Fitting a minibinder to bacterial DNA helicase II

The site on bacterial DNA 3'-5' helicase II, an enzyme that unwinds DNA, posed a problem of mixed chemistry. Aromatic rings lay among lysines, acids and asparagines, so a binder had to cover greasy surfaces while leaving polar groups with a partner or access to water. All structures and binding outcomes described here came from computation, and none was measured in an experiment.

The target sequence was: MAKESWYINESELDDYQVRIVRRNLNSSFIVKGCAGSGKTVLALWRAKELAEQGNNDYLIIVFTKALKQFIEDGIHTIGVDESKVLYHWEWINRRDKPSAEYIIVDEVQDFDTDELRELQQAAKKHFILFGDSAQQLYKNVPNKGKLLTMEEIQIQTGIPMENLVINHRLPKKVARVAEKVSLSNDPLVDRCNKEGVNKPRLVECSSFNDQLDYIIDVVKAQNYTDVGILFPTNNDVQTAKKYFDSKKWGVEAKIGYGAGSMDLDFKTDNPKLMTYHSAKGLQFEAVFIPMCISGDEKDRNPLYVALTRSYRDLFILYSNHLSTFIANIDRNLFEYHNEKNKSSASSDLPF

The starting binder, a helical protein of 87 residues, was: GLSEEEWEELREDLKEILPWKPYFDDFEVLFYFIKRILRKFGFSDDEIDAVRPEIKEIVDEYSNASSEEELQEMLDKIMEALRKVKQ

The predicted pose of the binder on its target:
Amino acid sequence: MAKESWYINESELDDYQVRIVRRNLNSSFIVKGCAGSGKTVLALWRAKELAEQGNNDYLIIVFTKALKQFIEDGIHTIGVDESKVLYHWEWINRRDKPSAEYIIVDEVQDFDTDELRELQQAAKKHFILFGDSAQQLYKNVPNKGKLLTMEEIQIQTGIPMENLVINHRLPKKVARVAEKVSLSNDPLVDRCNKEGVNKPRLVECSSFNDQLDYIIDVVKAQNYTDVGILFPTNNDVQTAKKYFDSKKWGVEAKIGYGAGSMDLDFKTDNPKLMTYHSAKGLQFEAVFIPMCISGDEKDRNPLYVALTRSYRDLFILYSNHLSTFIANIDRNLFEYHNEKNKSSASSDLPF
Amino acid sequence: GLSEEEWEELREDLKEILPWKPYFDDFEVLFYFIKRILRKFGFSDDEIDAVRPEIKEIVDEYSNASSEEELQEMLDKIMEALRKVKQ
């Protein structure tokens, strides 16, 4: 079952969200909103409204396969026909792009100029484009076409743009860290309406395996049931999966290549292992980011995406080297934990 | 068909994409970028569809490749598959 309700109660919507919900179904428009502003939920709700009004010729394009799987595992809760949900790469890669009278797109900022034109041609009546330029993941990959800001998308499409201003998900304590990583001038912290209880925890360990052991201990001690464990690469996910399996700790993983490739299962309460790229559009009660080491500019936006997946607690873990994106942040924004010399409960050490 | 100069250019373009493989969600993302390169060099949609299964098999075989030697081996096999489709 889905871990969260995607049902939207009108009494809980802010004024900006109300404008989206009540907008004429026979219109095309853009919704710009920061991470945690409810874009994906609103996109799904618009699709539900179309269906309730008898408009069954529609498609929803979400960005990742992981998000598609999340929606499919919770489809009866959301009220959207799963056959209408495609993920970005599934749509883009098809020879004949699936078309419909209405197309609703999440993460439109990752479409290039030509792909956006193709999308407009595939939408027979209207399209609704949700996005945030701060979350572009592929702009530095060679041979990717020109990616557009939300404002440039507005110019190319010629349709009106609405802004979601309030972040209802991300705690300010988490946002203060994420904001320092963002290239956007958007005042993320000021948009958040929740302070949060815990500062992000910065955890220094002796090794990768010690980081994973720490995660097991914290998840058990806190009784978390909605956990994301996010890694830079597929190899890291595979290595972590093997380690957790050796510990008999149940986890679900997205592994994108090879004989052991697999998709996530959101019907369990087990932690979900995936890359930063795969996590886009998802959200978790507790987010763990082990091996947080890269300071390469190409990894900045993926890290920002990972940092903004939490709706409560965030844990950043490292051994020996910490990402310069994090290391340059005021230490007062973290709760620092040094686990390097901590006496282990393990009596099996060393011969 | 492609000239030898064009084949070398294609090889270099693929060489630039393959280091990104560990970061991409799965094969669909990687193949999106490969396909864009193939179209740049005049591969038809039929040729791209025909080579996809062999490229997927090669990419899966090298799923954990990290050394320059391993990446070069993967690239050589992909180029061989592409040449077969273009004959």
């Amino acid at each position: 079952m889905a871990k969260e309700s995607w049902y939207i109660n009108e009494s809980e919507l802010d004024d900006y969200q109300v404008r989206i919900v009540r907008r004429n179904l026979n219109s095309s428009f853009i919704v710009k909103g920061c991470a945690g502003s409810g874009k994906t939920v609103l996109a799904l709700w618009r699709a539900k409204e179309l269906a309730e009004q008898g408009n069954n010729d529609y498609l929803i394009i979400v960005f990742t396969k992981a998000l598609k799987q999340f929606i499919e595992d919770g489809i009866h809760t959301i009220g959207v026909d799963e056959s209408k949900v495609l993920y970005h790469w599934e749509w883009i890669n098809r020879r004949d792009k699936p078309s419909a009278e209405y197309i609703i797109v999440d993460e439109v900022q990752d479409f290039d100029t030509d792909e956006l034109r193709e999308l407009q041609q595939a939408a027979k009546k209207h399209f609704i484009l949700f996005g945030d330029s701060a979350q572009q993941l592929y702009k530095n990959v060679p041979n990717k076409g020109k990616l557009l800001t939300m404002e440039e998308i507005q110019i190319q499409t010629g349709i009106p743009m609405e802004n979601l201003v309030i972040n209802h998900r991300l705690p300010k304590k988490v946002a203060r860290v994420a904001e320092k990583v963002s290239l956007s001038n958007d005042p993320l912290v000021d948009r958040c309406n929740k302070e949060g209880v815990n500062k992000p925890r910065l955890v220094e360990c002796s090794s990768f395996n010690d980081q994973l052991d720490y995660i097991i201990d914290v998840v058990k001690a806190q009784n978390y049931t909605d956990v994301g464990i996010l890694f830079p690469t597929n190899n890291d996910v595979q290595t972590a999966k093997k380690y957790f399996d050796s510990k008999k700790w149940g986890v679900e993983a997205k592994i994108g290549y090879g004989a052991g490739s697999m998709d996530l299962d959101f019907k369990t309460d087990n932690p979900k292992l995936m890359t930063y790229h795969s996590a886009k559009g998802l959200q978790f009660e507790a987010v763990f980011i082990p091996m947080c080491i890269s300071g390469d500019e190409k990894d900045r936006n993926p890290l920002y995406v990972a940092l903004t997946r939490s709706y409560r607690d965030l844990f950043i873990l490292y051994s020996n080297h910490l990402s310069t994106f994090i290391a340059n942040i005021d230490r007062n924004l973290f709760e620092y934990h040094n686990e390097k010399n901590k006496s282990s409960a393990s009596s099996d050490l060393p011969f | 068909g492609l000239s030898e100069e064009e084949w070398e250019e294609l090889r270099e373009d693929l060489k630039e994409i393959l280091p990104w493989k560990p970061y991409f969600d799965d094969f669909e993302v990687l193949f999106y970028f490969i396909k864009r390169i193939l179209r740049k060099f005049g591969f038809s949609d039929d040729e791209i569809d025909a080579v996809r299964p062999e490229i997927k098999e090669i990419v899966d075989e090298y799923s954990n490749a990290s050394s320059e030697e391993e990446l070069q081996e993967m690239l050589d096999k992909i180029m061989e598959a592409l040449r077969k489709v273009k004959q």

In the starting model, the binder's first helix lay against the target's Val141 and Pro142, its second against Trp89 and Lys144, and its third reached Arg95 and Tyr257. Each design was made from the best so far, the incumbent, and compared with it.

When it came to valine in place of Phe27, in the binder's second helix, predicted binding got worse. Both side chains touched the target's Tyr257, but the binder's Val59 lost that ring and its Asp26 lost a salt bridge to the target's Lys254. Valine is short and branches close to the backbone, so it may have suited this helical position poorly. The edit was dropped.

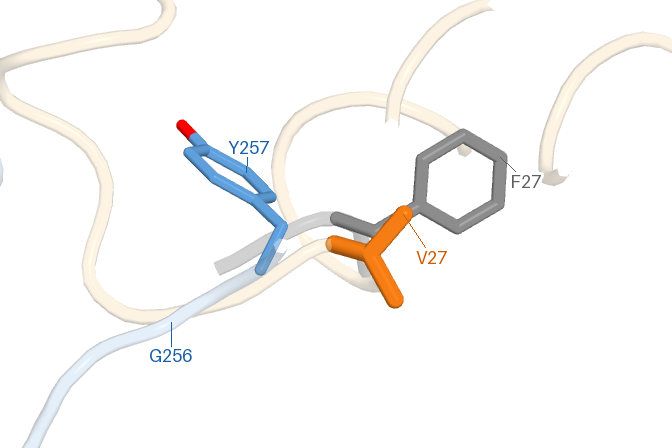
Valine in place of Phe27 near the target's Gly256 and Tyr257, with the old side chain gray, the new one orange and target residues blue. Here and below, any dashes link polar atoms that lie close in one sampled model; the text goes by what most predictions agree on, which may be fewer bonds.

Aspartate in place of Glu28, in the same helix, was scored next, and the computed verdict was neutral. The shorter acid gave up a side-chain hydrogen bond to the target's Asn93, kept the backbone one, and settled against the target's Tyr87 and Trp89. The exchange appeared roughly even, and Glu28 stayed.

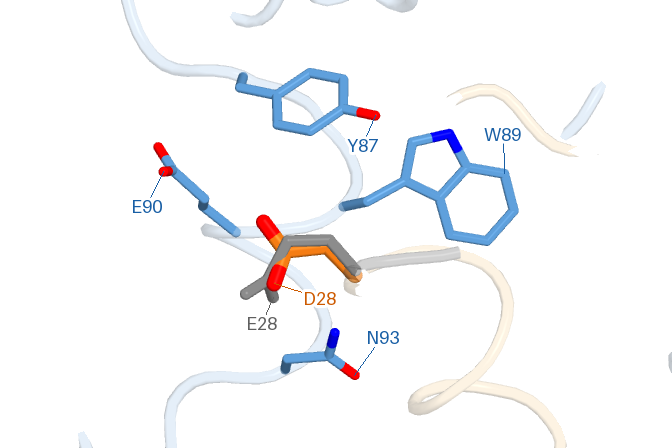
Aspartate in place of Glu28, with the target's Tyr87, Trp89, Glu90 and Asn93.

With arginine in place of Asp49, in the third helix, predicted binding held steady. A salt bridge to the target's Arg95 became a meeting of like charges, and the binder's Asp46 lost its bridge too. Water may have screened these charges, or new hydrogen bonds from the binder's Asp25 may have compensated. The incumbent stood.

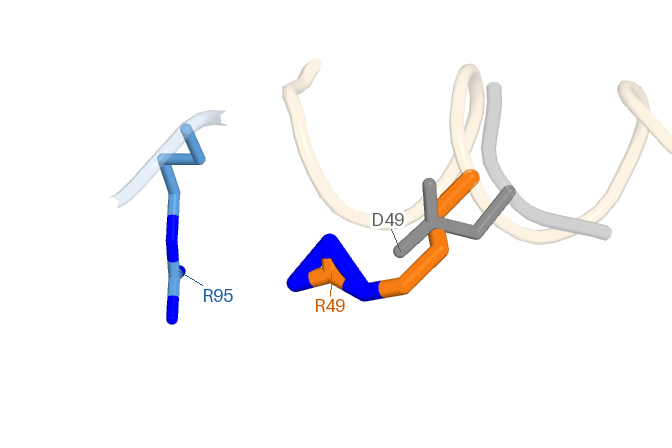
Arginine in place of Asp49, beside the target's Arg95.

Relative to the incumbent, proline in place of Asp25, aspartate in place of Glu28, serine in place of Val59 and valine in place of Tyr62 made the modelled interaction neither stronger nor weaker. Proline, in the loop after the first helix, kept contact with the target's His277 but lost the hydrogen bonds to Ser278. Asp28 bonded to the target's Tyr87, Ser59 only grazed Tyr257, and position 62 remained out of steady contact. Losses and gains may have cancelled, and none of the edits was kept.

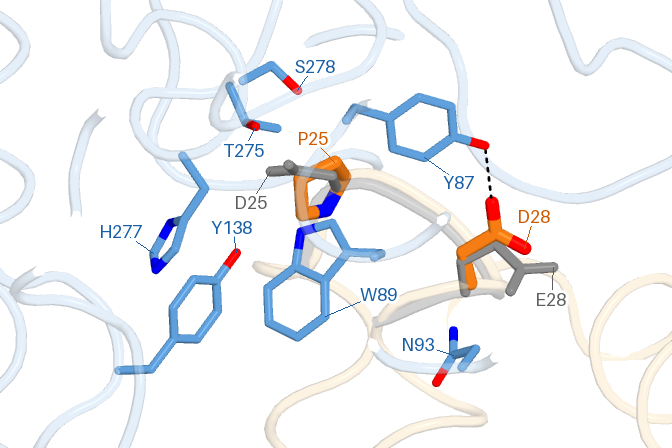
Proline in place of Asp25 and aspartate in place of Glu28, with target residues including Tyr87, Asn93, His277 and Ser278.

As for arginine in place of Lys35, in the second helix, predicted binding stayed where it was. Lysine had bonded to the backbone of the target's Asn93, whereas arginine bonded to its side chain and rested against it. Either long, positive donor seemed to serve, and lysine remained.

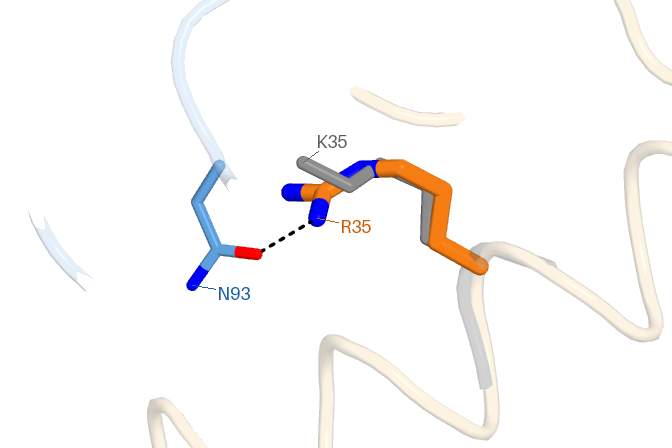
Arginine in place of Lys35, beside the target's Asn93.

The next design had leucine in place of Ile17, threonine in place of Val29, phenylalanine in place of Tyr32 and tyrosine in place of Asp60. The computed verdict was a large loss. Without a hydroxyl, the binder's Phe32 could not keep the hydrogen bonds to the target's Glu115 and Lys144. Leu17 loosened its hold on the target's Pro142, and Tyr60 traded a hydrogen bond to the Gly258 backbone for contact with Tyr257, although Thr29 gained a bond to Trp89. The missing hydroxyl was a plausible cause, since it had served charged partners, but it was never tested alone. The set was discarded.

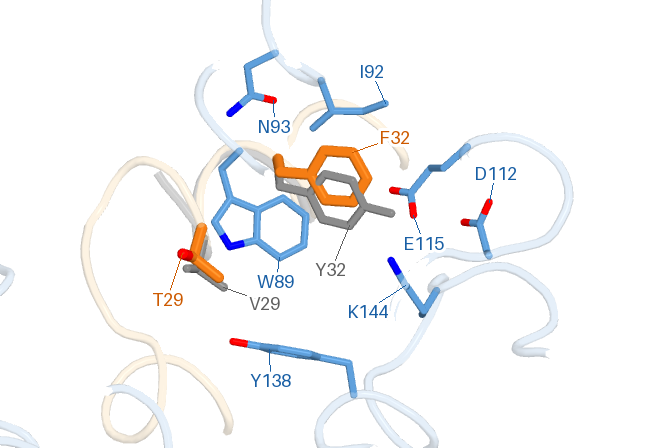
Phenylalanine in place of Tyr32 and threonine in place of Val29, with target residues including Trp89, Glu115, Tyr138 and Lys144.

With glutamate in place of Pro22, at the end of the first helix, predicted binding improved. Glutamate preserved proline's contact with the target's Thr233 and its backbone bonds to Asn234, then reached further to bond with the backbone of Asn235. The binder's Lys21 also gained a backbone bond to Asn234, while the Asp26 bridge to the target's Lys254 lapsed. Main-chain amides near the start of a helix, as in this part of the target, often welcome an acid, and removing proline's ring may also have let the binder's backbone adjust. This design became the incumbent.

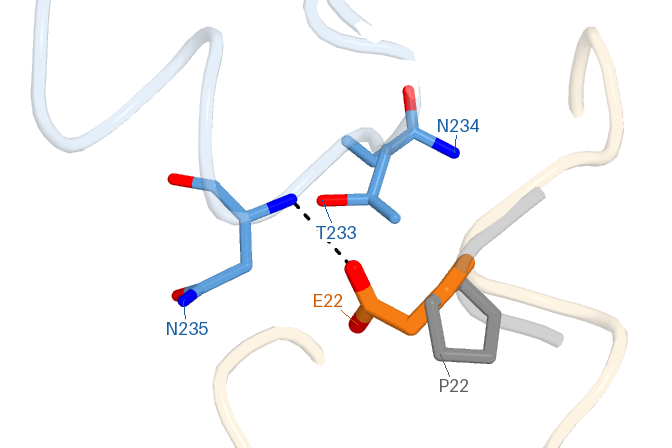
Glutamate in place of Pro22, with the target's Thr233, Asn234 and Asn235.

Against this incumbent, glutamine in place of Glu16, in the first helix, left the expected interaction neither stronger nor weaker. Glutamate had leaned on the target's Pro142 without forming a salt bridge, and glutamine merely brushed it. Neither the charge nor the contact seemed to matter much, and the edit was not kept.

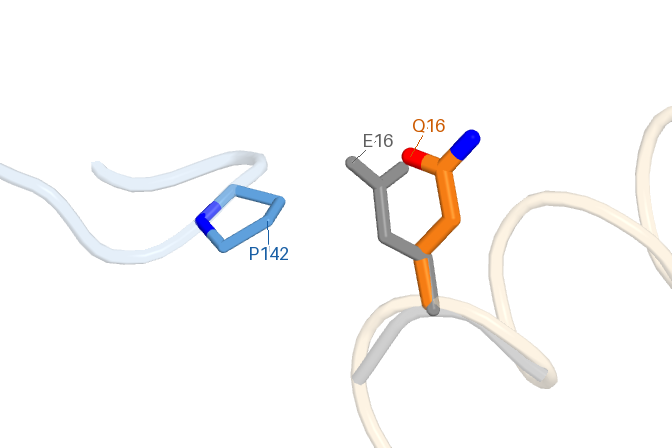
Glutamine in place of Glu16, near the target's Pro142.

When it came to valine in place of Trp20, valine in place of Lys21, isoleucine in place of Val29 and tyrosine in place of Leu30, predicted binding got far worse. The binder's tryptophan had spanned the target's Asn140, Val141, Pro142 and Lys298, of which valine reached only Val141. Val21 lost the backbone bonds to the target's Asn234 and Tyr257, Ile29 lost Tyr138, and Tyr30 stayed as marginal as leucine had been. Removing the broad indole ring probably hurt, though the blame could not be divided among the edits. All were dropped.

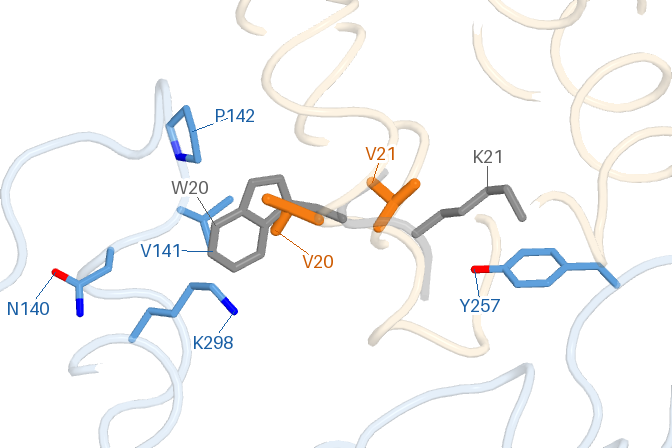
Valine in place of both Trp20 and Lys21, with the target's Asn140, Val141, Pro142, Tyr257 and Lys298.

Histidine in place of Lys21 was scored alone, and the computed verdict was neutral. Like lysine, it lay against the target's Tyr257 and made backbone bonds to that residue and Asn234. A fixed positive charge was apparently unnecessary here, and the incumbent stood.

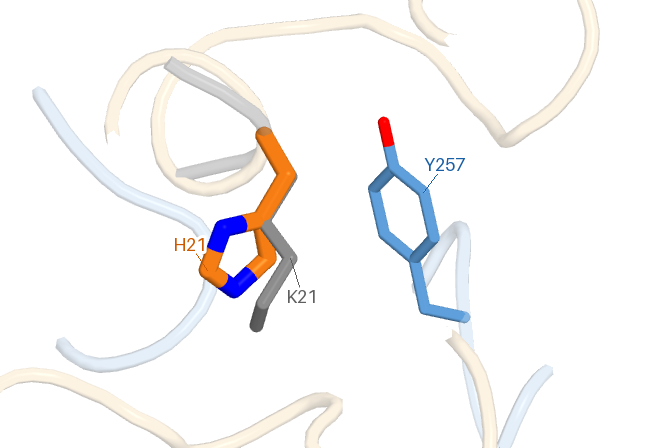
Histidine in place of Lys21, beside the target's Tyr257.

With valine in place of Ile17, glutamate in place of Asp25, tyrosine in place of Phe27 and aspartate in place of Asn64, predicted binding held steady. Val17 made firmer contact with the target's Pro142, and Tyr27 stayed on Tyr257. Glu25 bonded to the target backbone at Lys65 and Ala66 but gave up bonds to Tyr87, Lys254 and Ser278, while Asp64 lost a bond to Gln238. The polar contacts seemed to have been reshuffled without profit, and nothing was carried forward.

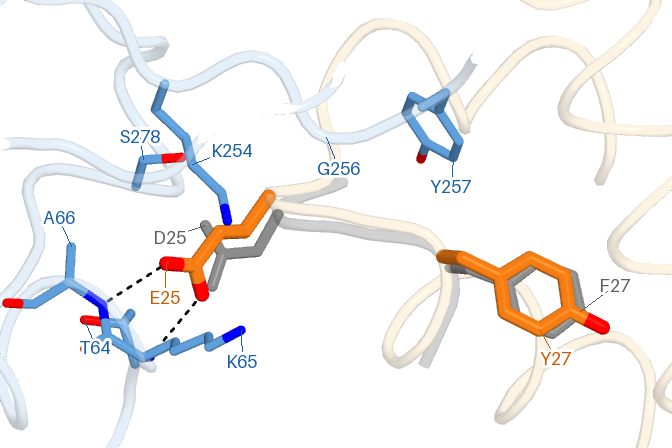
Glutamate in place of Asp25 and tyrosine in place of Phe27, with target residues including Lys65, Ala66, Lys254, Tyr257 and Ser278.

Relative to the incumbent, valine in place of Ile17, tyrosine in place of Asp45, glycine in place of Asp60 and threonine in place of Ser63 made the modelled interaction neither stronger nor weaker. Val17 again met the target's Pro142. Tyr45 still touched the target's Arg95 but without a salt bridge, Gly60 lost the bond to Gly258, and Thr63 left Tyr257. These contacts from the third helix and the loop beyond it therefore looked dispensable, at least in this combination. The incumbent remained.

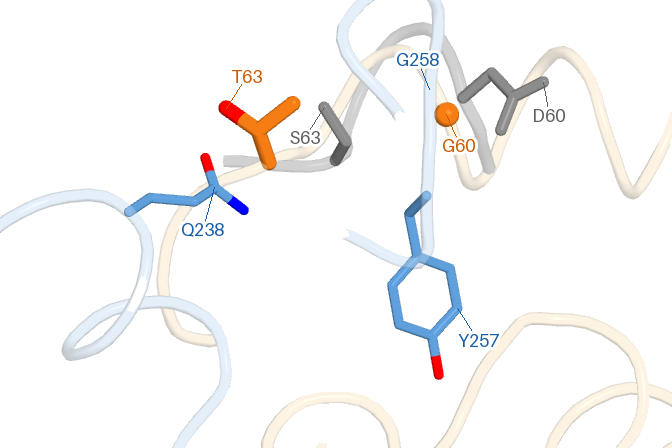
Threonine in place of Ser63 and glycine in place of Asp60, with the target's Gln238, Tyr257 and Gly258.

As for lysine in place of Pro19, histidine in place of Lys21, glutamate in place of Phe27 and alanine in place of Val59, predicted binding got better. His21 now bonded to the target's Tyr257 through its side chain instead of its backbone, and Glu27 and Ala59 both kept contact with that ring. Position 19 made no steady contact before or after, though replacing proline can steady a helix. Histidine alone had been neutral, so the gain presumably needed at least one of the other edits, and the contacts did not reveal which. Position 27 evidently did not require an aromatic ring in this setting. The whole set passed into the new incumbent.

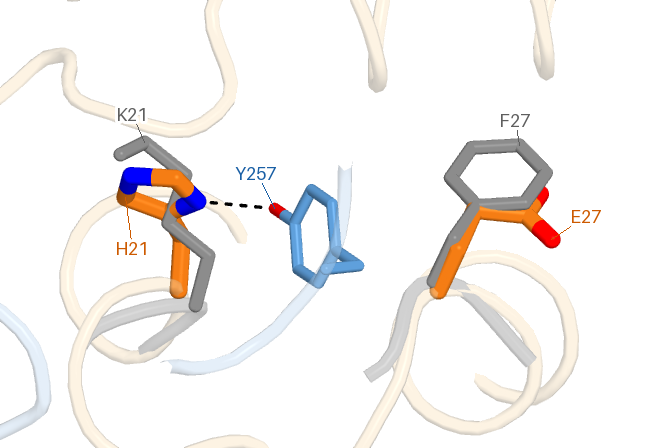
Histidine in place of Lys21 and glutamate in place of Phe27, with the target's Tyr257.

Isoleucine in place of Asp26, in the loop between the first two helices, drew a computed verdict of a large loss. Aspartate had rested against the target's Lys65 and Tyr87, whereas isoleucine left Lys65 and met Tyr87 and Trp89. The binder's neighbouring Asp25 lost contact with the target's Thr64 and its hydrogen bonds to Lys65 and Tyr87. A greasy, branched residue likely disturbed this polar loop, and new contacts elsewhere did not make up for it. The edit was dropped.

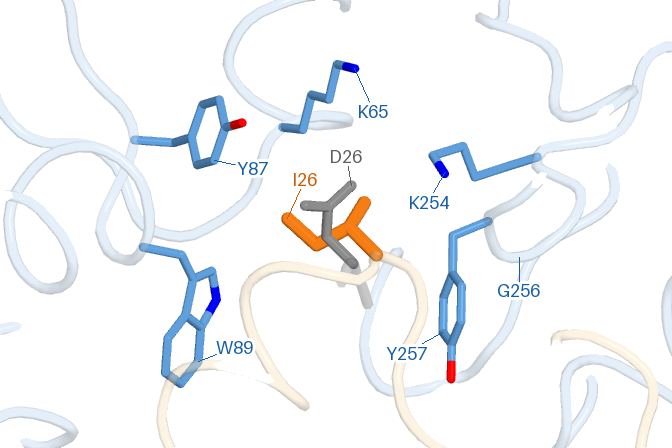
Isoleucine in place of Asp26, with target residues including Lys65, Tyr87, Trp89 and Lys254.

The best design overall carried Lys19, His21, Glu22, Glu27 and Ala59. It was predicted to bind far better than the start, with a confidently modelled interface. Glu22 no longer bonded to the target's Asn235 in this model, so that bond may not have been the whole of its benefit.

Its sequence was: GLSEEEWEELREDLKEILKWHEYFDDEEVLFYFIKRILRKFGFSDDEIDAVRPEIKEIADEYSNASSEEELQEMLDKIMEALRKVKQ

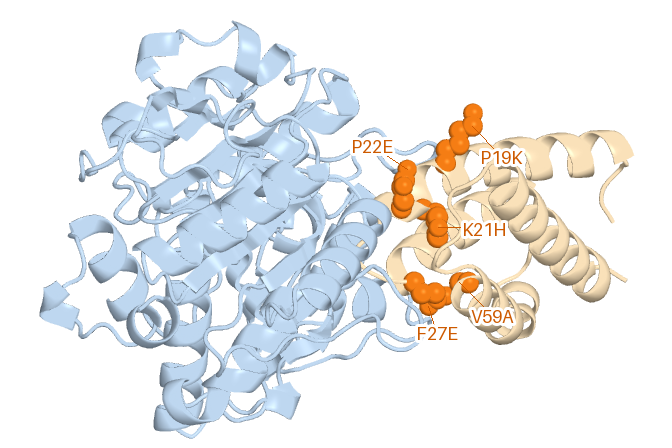
The whole final complex, with the target pale blue, the binder pale orange and side chains that differ from the start as orange spheres.

The predictions favored an interface carried by the end of the binder's first helix, the following loop and the second helix. The best-isolated preferences were for glutamate over proline at binder position 22, beside the target's Thr233 to Asn235, and for aspartate over isoleucine at 26, near its Lys65. Grouped edits suggested keeping a broad ring at 20 over the target's Val141 and Pro142, a tyrosine at 32 for its Glu115 and Lys144, and valine at 29 against its Trp89 and Tyr138. Around the target's Tyr257, the favored combination was histidine at 21, glutamate at 27 and alanine at 59, while individual salt bridges to its Arg95 appeared to count for little. The changes to avoid were valine at 27, a greasy branched residue at 26 and, less certainly, shrinking Trp20 or removing the hydroxyl of Tyr32.